User: What surface does this antibody Fv cover on its target, an SCP2 domain protein from Halobacteria?

Target: MSIAFPSEGDEWIEMYGELLDDNDDYTEAGSGWGVGFNGDFVFIIEPDDAYDGDPLYFFLGLEDGSCTDAYQVADPDDEEYGFIFRGPYSNWKRLFQGELGPVDGMMSGEFDIEGDMQKILQYSQAAVEMTETGRDIDTDFEY

Starting Fv: VH: QVQLVESGAEVKKPGSSVKVSCKASGGISSSDMYSWVRQAPGRGLEWMGRFIPILDTTNYAQNFPGRVTITADKSTSTVYMELRSLTSDDTAVYYCARERLRSGIDVWGQGTMVTVSS VL: AIRMTQSPSTLSASVGDRVTITCRASQTIFRFLAWYQQKPGKAPKLLIYDASSLQSGVPSRFSGSGSGTEFTLTISSLQPDDFATYYCQQSDPMIPSTFGQGTRLEIK

Structure prediction before any mutation:
Amino acid sequence: MSIAFPSEGDEWIEMYGELLDDNDDYTEAGSGWGVGFNGDFVFIIEPDDAYDGDPLYFFLGLEDGSCTDAYQVADPDDEEYGFIFRGPYSNWKRLFQGELGPVDGMMSGEFDIEGDMQKILQYSQAAVEMTETGRDIDTDFEY
Amino acid sequence: QVQLVESGAEVKKPGSSVKVSCKASGGISSSDMYSWVRQAPGRGLEWMGRFIPILDTTNYAQNFPGRVTITADKSTSTVYMELRSLTSDDTAVYYCARERLRSGIDVWGQGTMVTVSS
Amino acid sequence: AIRMTQSPSTLSASVGDRVTITCRASQTIFRFLAWYQQKPGKAPKLLIYDASSLQSGVPSRFSGSGSGTEFTLTISSLQPDDFATYYCQQSDPMIPSTFGQGTRLEIK
């Protein structure tokens, strides 16, 4: 059963959080993340030429190799987070279809990152596992 | 396409220092990282250190305690490696190398032979 | 520092043989593993990065596998151009790197 993206964004991020928390490779690679600092993320899916709807905002609680929360929010300013991962809809689609790597996306500017860059680079294997988790979802990309 | 051009061969006395330069033809990009790797005659590759431009930091191999300094000059697109307190064991070819996060070293300089003899 | 141990140190093989070289890390390096080929008098050449990704321009007879602490480089059908020395490297740029000691592949 596929999940429509972006229209079923609530279901998508909930599935993502469950799969990530069950991903043993992520648990290992993410060990230490968020210990002693706020490791929580907001993912921002922006409109672009392909998708002219409203932005989507996902909150993702991440601590010590666990995913503690995963939900869609209406306004990211109502959340406390340490990091933002922002990009247009089409780049998120490319990321989760295997056409764009998470590290390449950050370094090329195809995704915009807010937060401690040294910590993000130190955990690049965790970023890979997070991306692979998203690729494991049977997603129907509507646009 | 990045090309790395190193300074010329050097002959040094024990106890002195050497500073090898490496010019990056495309400039020093924040997405690239620069390593120094040496190889003594008939021996294996030995990683010495890495400069990370996006963080403006350097990390070093533990087997050169306090002897290696890597610096960069963005205005001249040049990375430098200085090795101090030379001994004959430091006789080697010294390579400048470009790498990217998760892509390994894909560009190498031509190598600089440093000979340490009395 | 993470120690990288290659085996064997020297390998004799004939053209057409399947060859496997192994590399063991002293602790997990996830997939931060690169393989290089080097011929006498030349700089090393990148073959494989991120444990299994083939570098552009490298023949498809080369492949890499593994994660964590154990990695392999395989040459499926050895060619005359493949007689060289091979090195593995812990390639996470955020920590000090190390090379394996090398494997010399010689004609039998």

Model: It covers a helical surface where hydrophobic Val103, Met107, Met117 and Leu121 lie beside polar residues such as Ser124 and Gln125. Binder residues carry a VH or VL label, target residues carry none, and numbering is sequential along each chain. All structures and outcomes here are model predictions, untested by experiment.

User: What does VH Ile54 to Thr do?

Model: It underperforms badly in silico against the starting design, our reference until something beats it. VH Ile54 rests against Met107, and the variant has no reliable placement. The smaller, more polar threonine probably covers that methionine poorly.

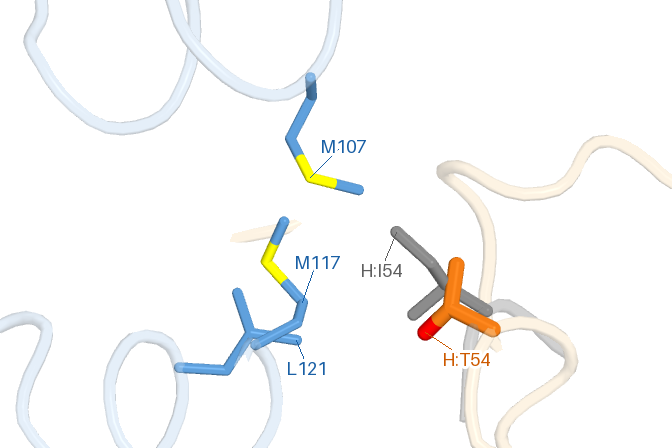
VH Ile54 to Thr, overlaid on the reference pose, with the old side chain gray, the new one orange, and target Met107, Met117 and Leu121 blue. Here and below, any dashes link polar atoms that lie close in one sampled model; the text counts only contacts that most of the models share.

User: How about VH Ser31 to Val, VH Leu101 to Tyr and VL Met94 to Gln together?

Model: This trial underperforms by a wide margin. The original residues touch Met107, Val103, and Leu121 with Gln122, respectively. Three contact points change at once and the predicted complex becomes uncertain, so no single mutation can be blamed.

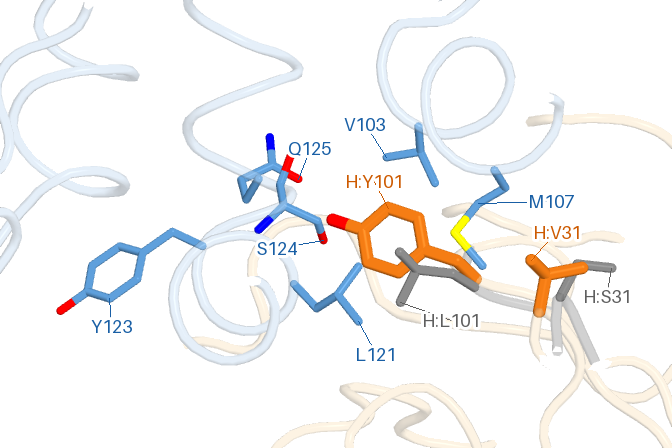
VH Leu101 to Tyr and VH Ser31 to Val on the reference pose, with target residues including Val103, Met107 and Leu121.

User: And VH Ile54 to Glu?

Model: It falls far below the reference in silico. No dependable pose emerges. Like threonine, glutamate puts a polar group where isoleucine meets Met107, suggesting that this spot prefers a hydrophobic partner.

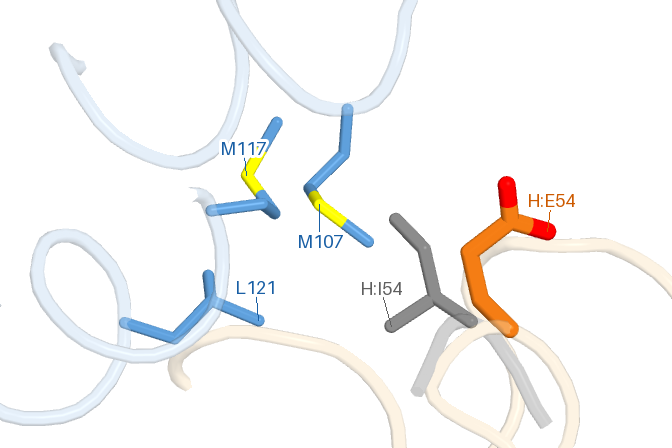
VH Ile54 to Glu on the reference pose, beside Met107, Met117 and Leu121.

User: What happens with VL Phe30 to Pro?

Model: Proline underperforms heavily. The phenyl ring lies against Glu28, Ala29 and Gln125, and without it the model cannot settle on a placement. Proline has less reach and may also distort the loop.

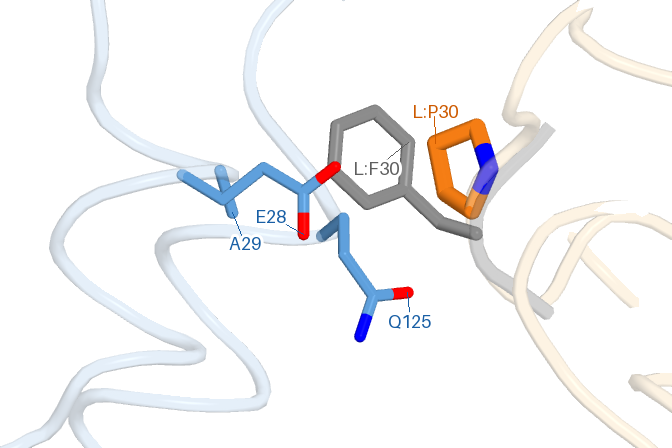
VL Phe30 to Pro on the reference pose, with Glu28, Ala29 and Gln125.

User: What about VH Ser30 to Tyr, VL Phe30 to Asp and VL Arg31 to Ile?

Model: Together they greatly underperform in silico. In the reference, VH Ser30 only grazes Met107, as VL Arg31 does Gln125. The variant's pose is unresolved. Replacing a ring with an acid near Glu28 is a plausible cause, though this trial does not isolate it.

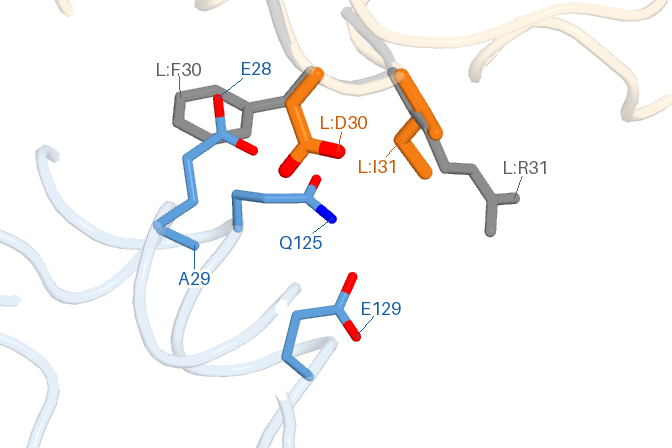
VL Phe30 to Asp and VL Arg31 to Ile on the reference pose, with Glu28, Ala29, Gln125 and Glu129.

User: And VL Phe30 to Tyr?

Model: Tyrosine also underperforms severely. It keeps the ring, yet yields no trustworthy pose. Perhaps the site by Glu28, Ala29 and Gln125 needs phenylalanine's shape and cannot accommodate an added hydroxyl.

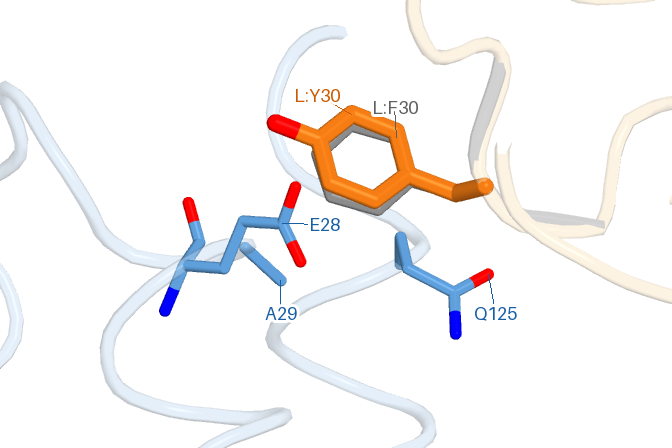
VL Phe30 to Tyr on the reference pose, near Glu28, Ala29 and Gln125.

User: What comes of VH Ser30 to Lys, VH Arg100 to Lys and VH Ser103 to Arg?

Model: The combination outperforms in silico and becomes the reference. VH Arg103 forms a salt bridge with Asp104, where serine had no stable contact. VH Lys30 just brushes Met107, as serine did, and VH position 100 has no consistent target contact before or after. The charge pair may explain the gain, but the mutations are not tested separately.

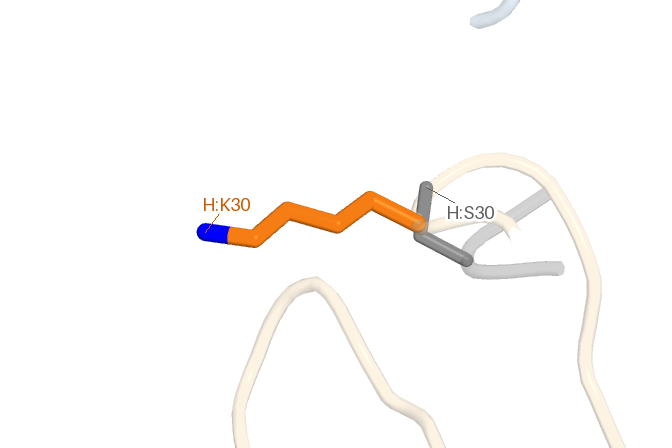
VH Ser30 to Lys, with no target residue near enough to draw.

User: How does VH Leu101 to Ile fare?

Model: It outperforms the reference and is carried forward. Leucine contacts Val103, whereas isoleucine also reaches Met107 and Leu121. The two are the same size, so the different branching probably fits this hydrophobic patch better.

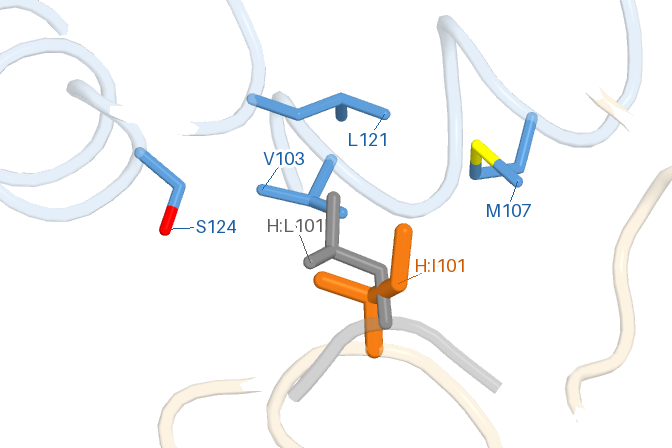
VH Leu101 to Ile, with Val103, Met107, Leu121 and Ser124.

User: What about VL Phe32 to Tyr?

Model: In silico, it underperforms. Tyrosine keeps phenylalanine's contact with Gln125 and adds hydrogen bonds to Ser124 and the Gln125 backbone, so the contacts do not explain the decline. Possibly those bonds fail to repay the cost of stripping water from the hydroxyl.

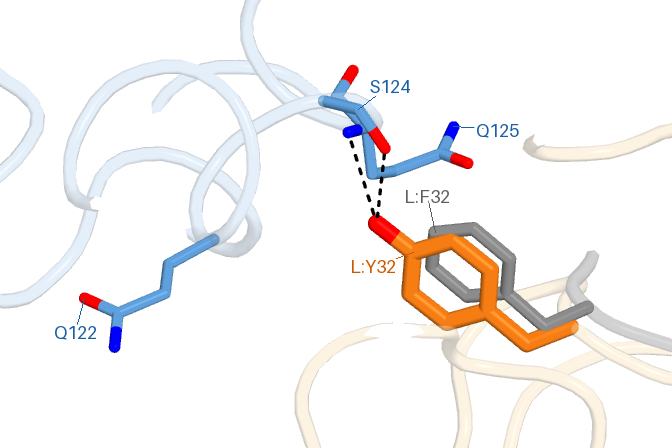
VL Phe32 to Tyr, with Gln122, Ser124 and Gln125.

User: And VL Arg31 to Ile on its own?

Model: That underperforms too, leaving the reference unchanged. Arginine skims Gln125 and Val128, while isoleucine sits against Gln125. Meanwhile VL Phe30 loses its packing with Gln125, and VH Arg102 shifts its packing from Val128 to Ser124. The new contact seems to come at its neighbours' expense.

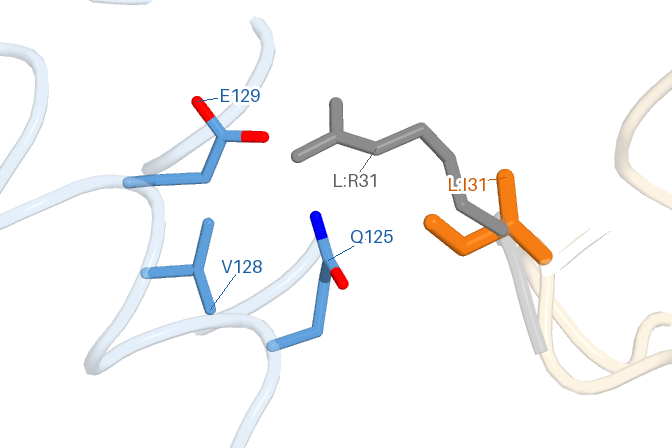
VL Arg31 to Ile, with Gln125, Val128 and Glu129.

User: What does VL Ser91 to Asp do?

Model: Aspartate outperforms in silico and joins the reference. Neither residue makes a lasting contact with the target, so direct contacts offer no explanation. An indirect effect on the loops is possible.

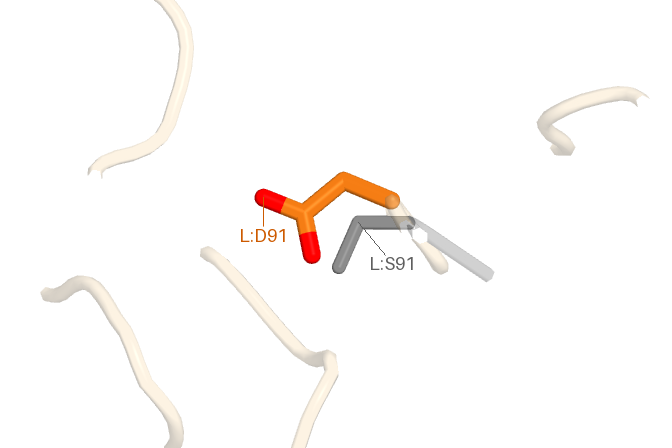
VL Ser91 to Asp, with no target residue close enough to show.

User: How about VH Arg102 to Trp?

Model: It underperforms drastically. Arginine lies along Val103, Gln125 and Val128 and hydrogen bonds to Ser124 and Gln125, while the variant cannot be placed with confidence. A rigid indole probably cannot reproduce that mix of reach and polar bonding.

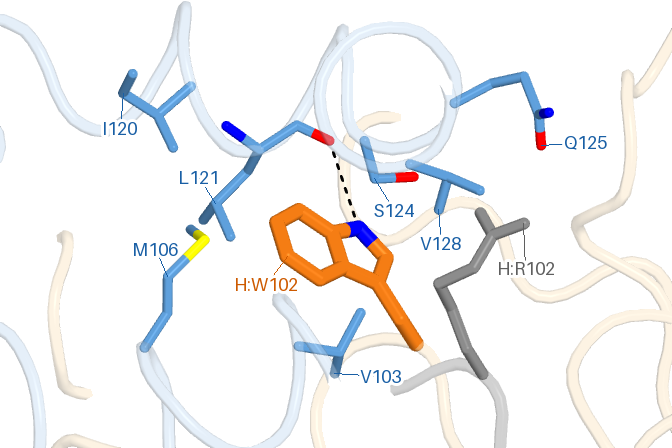
VH Arg102 to Trp on the reference pose, with target residues including Val103, Ser124, Gln125 and Val128.

User: What about VH Ile101 to Thr, VL Arg31 to Lys and VL Phe32 to Trp?

Model: This set falls well short, greatly underperforming in silico. In the current reference, VH Ile101 covers Val103, Met107 and Leu121, VL Arg31 forms a salt bridge with Glu129, and VL Phe32 lightly touches Ser124 and Gln125. The variant's pose is uncertain. Lost hydrophobic cover, a disturbed charge pair or crowding could each contribute.

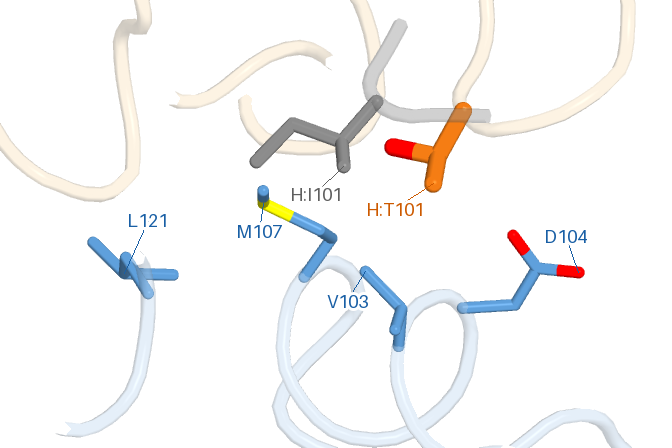
VH Ile101 to Thr, with Val103, Asp104, Met107 and Leu121.

User: And VH Ile101 to Phe, VH Ile105 to Met and VL Phe32 to Met?

Model: These outperform the reference in silico, and all are kept. VH Phe101 retains isoleucine's contacts and adds Ser124, although VH Arg102 stops packing against Val103 and Val128. VH position 105 still lacks a stable target contact, and VL position 32 still only grazes Ser124 and Gln125. Fuller coverage by the ring may help, but its share cannot be separated from the others.

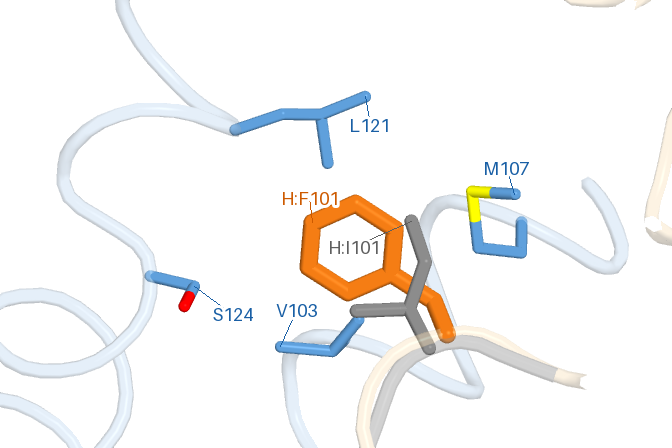
VH Ile101 to Phe, with Val103, Met107, Leu121 and Ser124.

User: Which design is best overall?

Model: That latest reference, which far outperforms the start in silico and has a confidently predicted interface. It carries VH Lys30, Lys100, Phe101, Arg103 and Met105, plus VL Met32 and Asp91.

Final Fv: VH: QVQLVESGAEVKKPGSSVKVSCKASGGISKSDMYSWVRQAPGRGLEWMGRFIPILDTTNYAQNFPGRVTITADKSTSTVYMELRSLTSDDTAVYYCAREKFRRGMDVWGQGTMVTVSS VL: AIRMTQSPSTLSASVGDRVTITCRASQTIFRMLAWYQQKPGKAPKLLIYDASSLQSGVPSRFSGSGSGTEFTLTISSLQPDDFATYYCQQDDPMIPSTFGQGTRLEIK

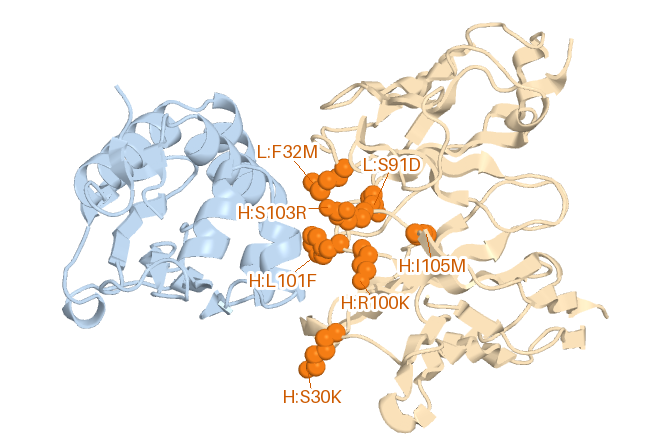
The final complex, with the target pale blue, the binder pale orange, and side chains that differ from the start as orange spheres.

User: What does this target want from a binder?

Model: The predictions favor hydrophobic cover over Val103, Met107 and Leu121: isoleucine or phenylalanine at VH 101, and isoleucine at VH 54. VH Ser31, VH Leu55 and VL Met94 add packing, though none is varied alone. Nearby, they favor VL Phe30 against Glu28 and Ala29, VH Arg102 hydrogen bonding to Ser124 and Gln125, and arginines at VH 103 and VL 31 pairing with Asp104 and Glu129.

They disfavor polar residues at VH 54, proline or even tyrosine at VL 30, tryptophan at VH 102, isoleucine at VL 31 and tyrosine at VL 32, despite the new contacts those last two make.